# Editing a minibinder against a mannitol transporter component

The starting design was a helical minibinder of 76 residues, modelled against the mannitol-specific phosphotransferase system IIBC component of Actinomadura luteofluorescens. The target sequence may represent a single domain of that protein.

Target: MNGKDIRKLVIACDAGMGSSVMLAGQLRKALRKQDVAVEHTPVDAIPADADVVVCHTGLAARARRGAGGTPVIPFEVYLGDPAVDRLVKAIKDGGEVDA

Starting design: SNIIKDFEEFVDEFIDNYDLKKISKSKVLKLFKKFLKKNGMPEYVLDDIKKRAKYLTIAELFDLFLEKILKYVKQN

All structures and binding effects described here were computed, and none was measured.

The binder laid its first and fourth helices against a target helix running from M17 to K29. From the binder's first helix, F7, E8, V11 and I15 lined the target's surface, while E8 hydrogen-bonded to the target's H40 and D12 formed a salt bridge with its R28. The binder's L20, in a loop, joined A59 and F62 of the fourth helix around the target's M22. Nearby, the binder's D63 hydrogen-bonded to the target's G18 and S19, and L66 rested on its M17 and G18.

Each design was made from, and compared with, the best one so far, called the reference. Edits always name binder residues.

## 1. E8W and F62V

With E8W and F62V made together, binding was predicted to be far poorer. E8 had touched the target's V21 and bonded to H40, while F62 had covered M22. The variant found no reliable binding position. Losing a polar partner and shrinking a hydrophobic contact could both have contributed.

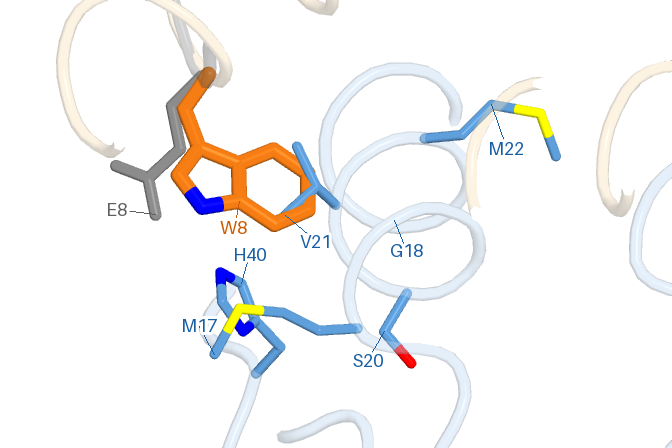
E8W laid onto the earlier design's pose near target V21 and H40, with the old side chain gray, the new one orange and target residues blue. Dashes in these pictures mark polar contacts in a single prediction; the text follows the consensus of the predictions, so the two can differ.

## 2. F7Y and I15Y

The computed outcome of F7Y with I15Y was a large loss of binding. F7 had lain against the target's G18 and V21, and I15 against M22, G25, Q26 and K29. Tyrosine adds a hydroxyl at the first site and considerable bulk at the second. The placement became uncertain, and neither edit could be blamed alone.

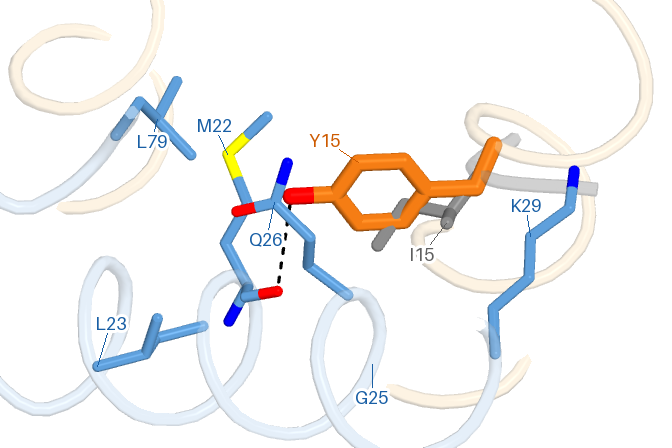
I15Y beside target M22, G25, Q26 and K29.

## 3. I4R

Consider I4R. Relative to the reference, predicted affinity was lowered. I4, in the first helix, had made no consistent target contact. Arginine only grazed the target's G16, and the binder's D63 lost its packing there, suggesting that the long, charged chain disturbed a neighbor while adding little.

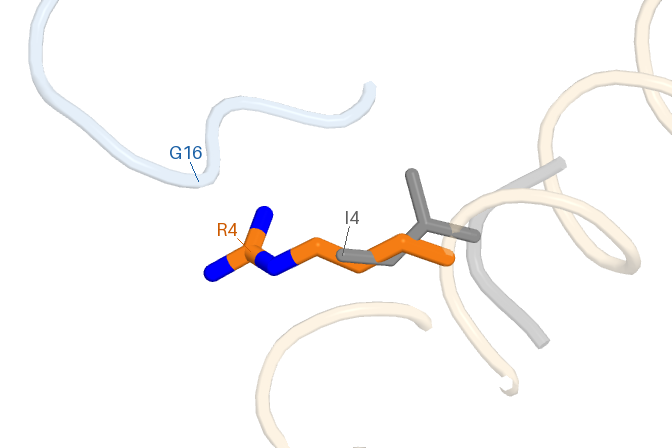
I4R next to target G16.

## 4. F7Q and F62I

The variant carrying F7Q and F62I behaved as a much weaker binder in the model. It gave up the rings that had met the target's G18, V21 and M22, and had no dependable pose. Polar glutamine may suit that greasy patch poorly, and isoleucine may have the wrong shape, but their effects were not separated.

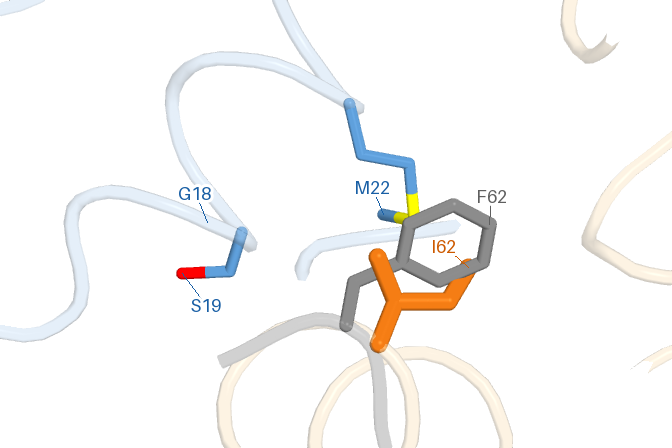
F62I laid onto the earlier design's pose near target G18, S19 and M22.

## 5. F7W

With F7W alone, binding was expected to be far poorer. Phenylalanine had fitted over the target's G18 and V21, whereas tryptophan left the complex without a convincing arrangement. Glycine lets a neighboring helix approach closely, so the larger ring may have lacked room. Together with the tyrosine and glutamine variants, this suggested a preference for a nonpolar ring of modest size.

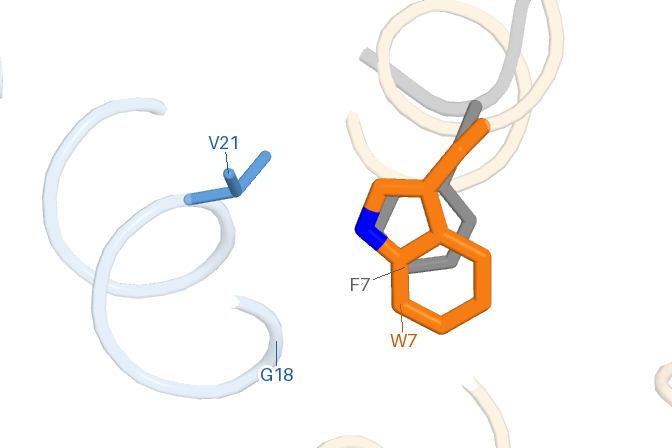
F7W beside target G18 and V21.

## 6. F62W and L66S

The predicted outcome of F62W with L66S was a steep loss of binding. These fourth-helix positions had covered the target's M22, M17 and G18, and the variant could not be placed with confidence. Crowding by tryptophan and the loss of leucine's hydrophobic surface were both plausible causes.

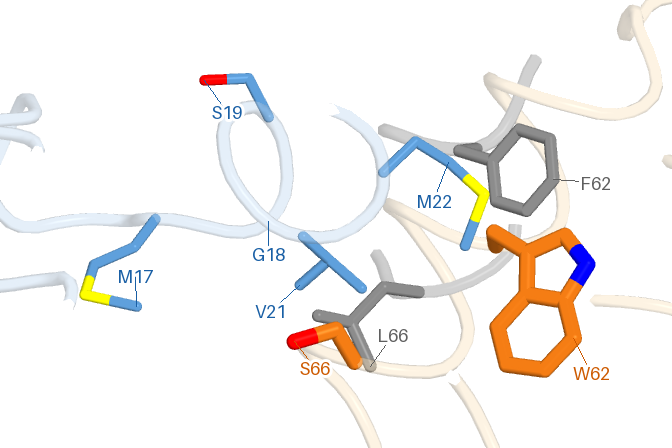
F62W and L66S near target M17, G18 and M22.

## 7. D12E

Consider D12E. Computed affinity was neither appreciably raised nor lowered. Glutamate kept the salt bridge to the target's R28, although the binder's I15 lost contact with M22. Flexible arginine could apparently meet an acid of either length. The starting design remained the reference.

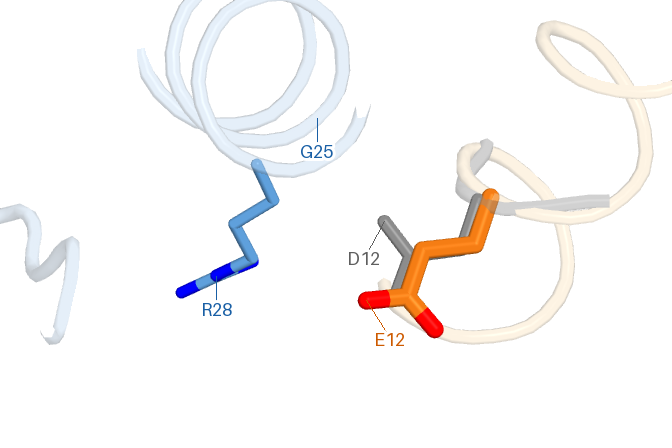
D12E with target G25 and R28.

## 8. L20N

Variant L20N was modelled as a weaker binder. In the loop, leucine had touched the target's M22 and L79, but asparagine kept only L79. Elsewhere, the binder's F14 reached M22 and D63 packed against G18, while A59 left the target's Y78. A polar amide was probably a poor substitute for leucine beside methionine.

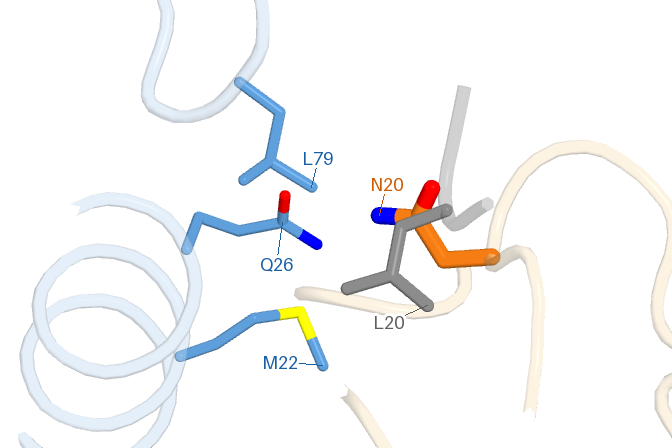
L20N among target M22, Q26 and L79.

## 9. D12Y and F62L

With D12Y and F62L together, binding was predicted to be better. Tyrosine traded the salt bridge for a hydrogen bond to the target's R28 and lay across V21, G25 and R28. Leucine kept phenylalanine's contact with M22 and added G18. The binder's D63 also packed onto G18, though F7 lost V21 and L66 lost G18.

A flat ring can cover the shallow surface over a glycine, and a smaller side chain at 62 may have let the fourth helix settle. This comparison could not divide the credit. Both edits were carried into the new reference.

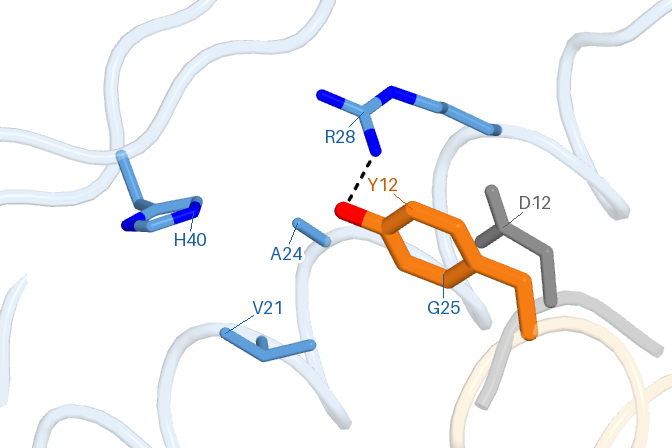
D12Y beside target V21, G25 and R28.

## 10. Y12I

The computed outcome of Y12I was a large loss of binding. Isoleucine held none of tyrosine's contacts with the target's V21, G25 and R28. The binder also lost I15's backbone hydrogen bond to K29, K21's contact with L79 and A59's with M22. Aspartate, glutamate and tyrosine had all offered R28 a polar partner, so hydrophobicity alone seemed insufficient here.

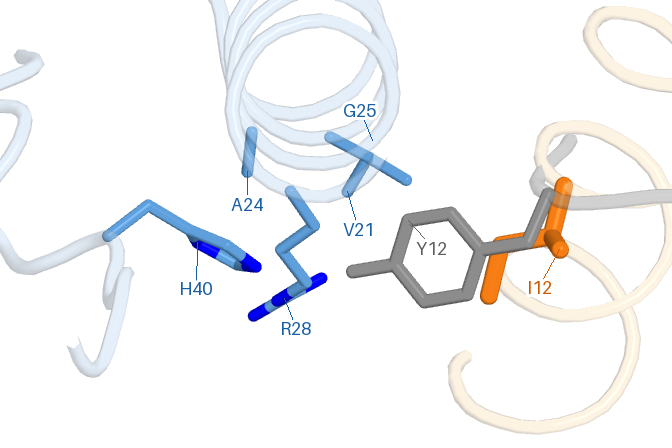
Y12I near target V21, G25 and R28.

## 11. I15V

Consider I15V. Against the reference, predicted affinity was raised. Valine kept isoleucine's packing on the target's M22, G25 and Q26, and its backbone hydrogen bond to K29. The gains came elsewhere: the binder's I4 reached M17, Y12 reached A24, and D16 made a backbone hydrogen bond to K29. Removing a methyl group may have let the first helix sit closer. This design became the reference.

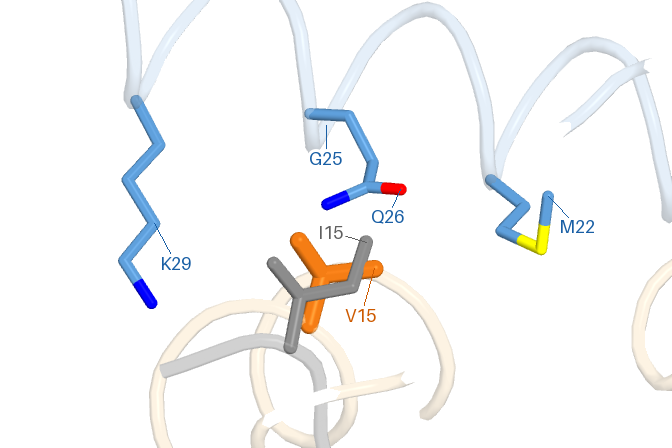
I15V against target M22, G25, Q26 and K29.

## 12. L62F

Variant L62F, which restored the original residue, behaved as a much poorer binder in the prediction. Phenylalanine kept the target's M22 but lost G18, and the binder's A59 came away from S19, M22 and Y78. The ring may have propped the fourth helix off the surface. This isolated the value of leucine, at least alongside Y12 and V15.

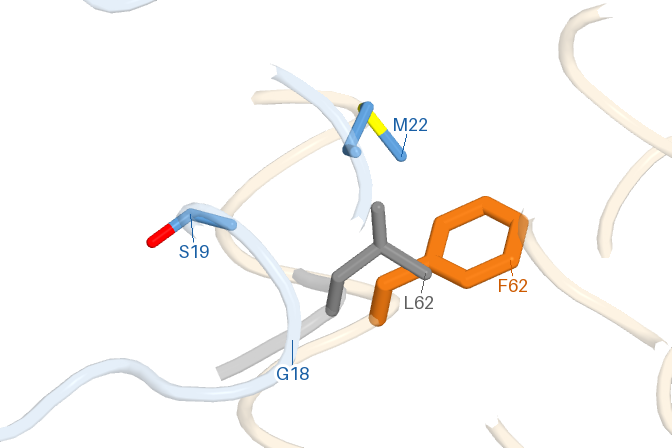
L62F near target G18, S19 and M22.

## 13. I4R and L62F

With I4R and L62F combined, binding was expected to be far poorer. Arginine dropped isoleucine's contact with the target's M17 and found no lasting replacement. Position 62 again lost G18, and the binder's A59 lost the same partners as before. L62F alone had caused a large predicted drop, so arginine's share was unclear.

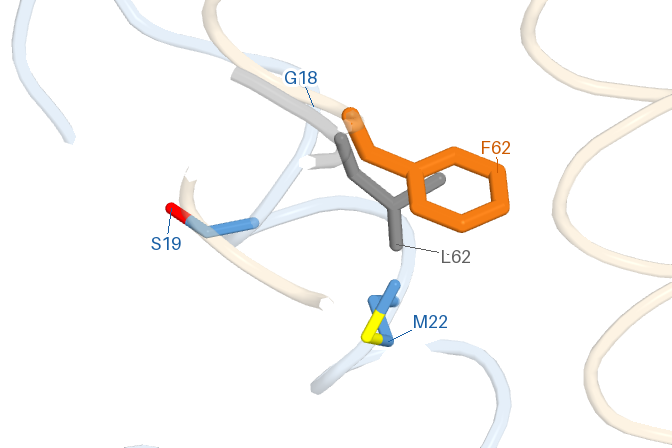
L62F, from the design also carrying I4R, beside target G18, S19 and M22.

## 14. D63L

The predicted outcome of D63L was a severe loss of binding. Aspartate had packed on the target's G16, G18 and S19, hydrogen-bonding to the backbone of G18 and S19 and to the serine side chain. With leucine, no trustworthy pose emerged. Exposed backbone NH groups at the start of a helix welcome a carboxylate, and leucine cannot accept their hydrogen bonds.

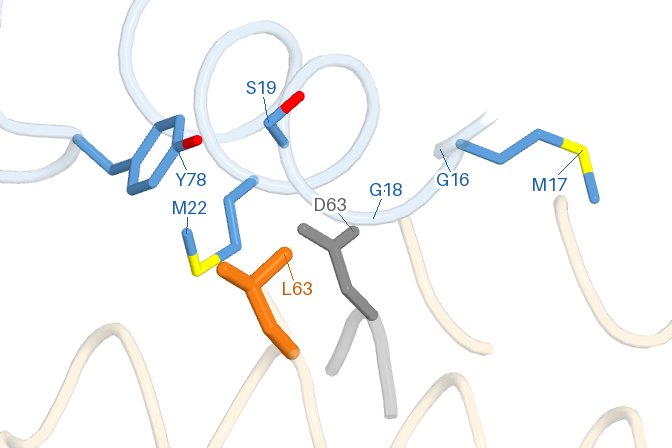
D63L near target G16, G18 and S19.

## 15. D63G

Consider D63G. Modelled affinity was sharply lowered. Glycine merely brushed the target's G18 and S19, and the hydrogen bonds disappeared. The binder's I4 also lost M17, and L62 lost G18. Since removing the side chain was damaging too, the missing carboxylate seemed a better explanation than crowding, although glycine can also loosen a helix.

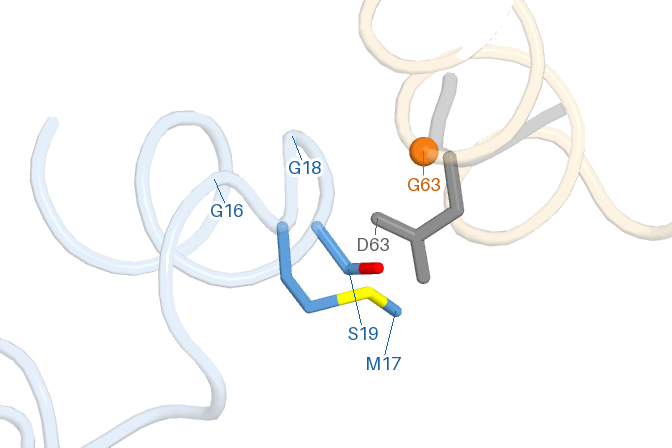
D63G beside target G18 and S19.

## 16. K21H and D63K

The variant with K21H and D63K was computed to be a far weaker binder. The loop residue K21 had touched the target's L79, and D63 had capped the helix at G18 and S19. No secure placement remained. Lysine's positive charge would suit those NH groups poorly, consistent with the other edits at 63, while histidine's effect was unresolved.

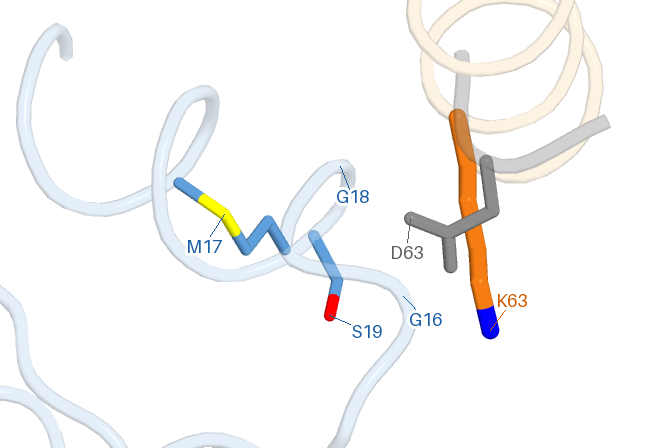
D63K near target G16, G18 and S19.

## What the target wants

The best design came from design 11 and carried D12Y, I15V and F62L. It had a confidently modelled interface and was predicted to bind far better than the start.

Final design: SNIIKDFEEFVYEFVDNYDLKKISKSKVLKLFKKFLKKNGMPEYVLDDIKKRAKYLTIAELLDLFLEKILKYVKQN

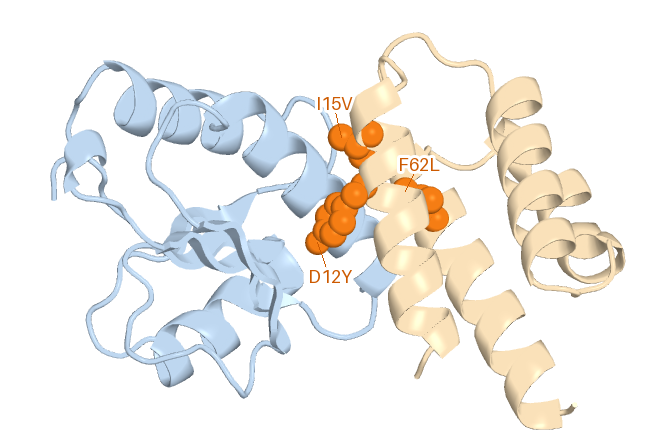
The final complex, with the target pale blue, the binder pale orange and side chains differing from the start as orange spheres.

The predictions favored aspartate at binder position 63, accepting hydrogen bonds at the start of the target helix. Around the target's M22, they favored compact hydrophobic side chains: valine at 15 and leucine at 20 and 62, supported by V11 and A59. Binder position 12 needed a polar group able to reach the target's R28, and the best design's tyrosine also covered the surface from V21 to G25. Phenylalanine at 7 and isoleucine at 4 were worth keeping near the target's G18 and M17. The binder's E8, K21 and L66 also made contact, but were never edited alone.

The predictions argued against larger rings at 7, an aromatic at 62, arginine at 4, asparagine at 20, isoleucine at 12 and, most consistently, giving up the carboxylate at 63.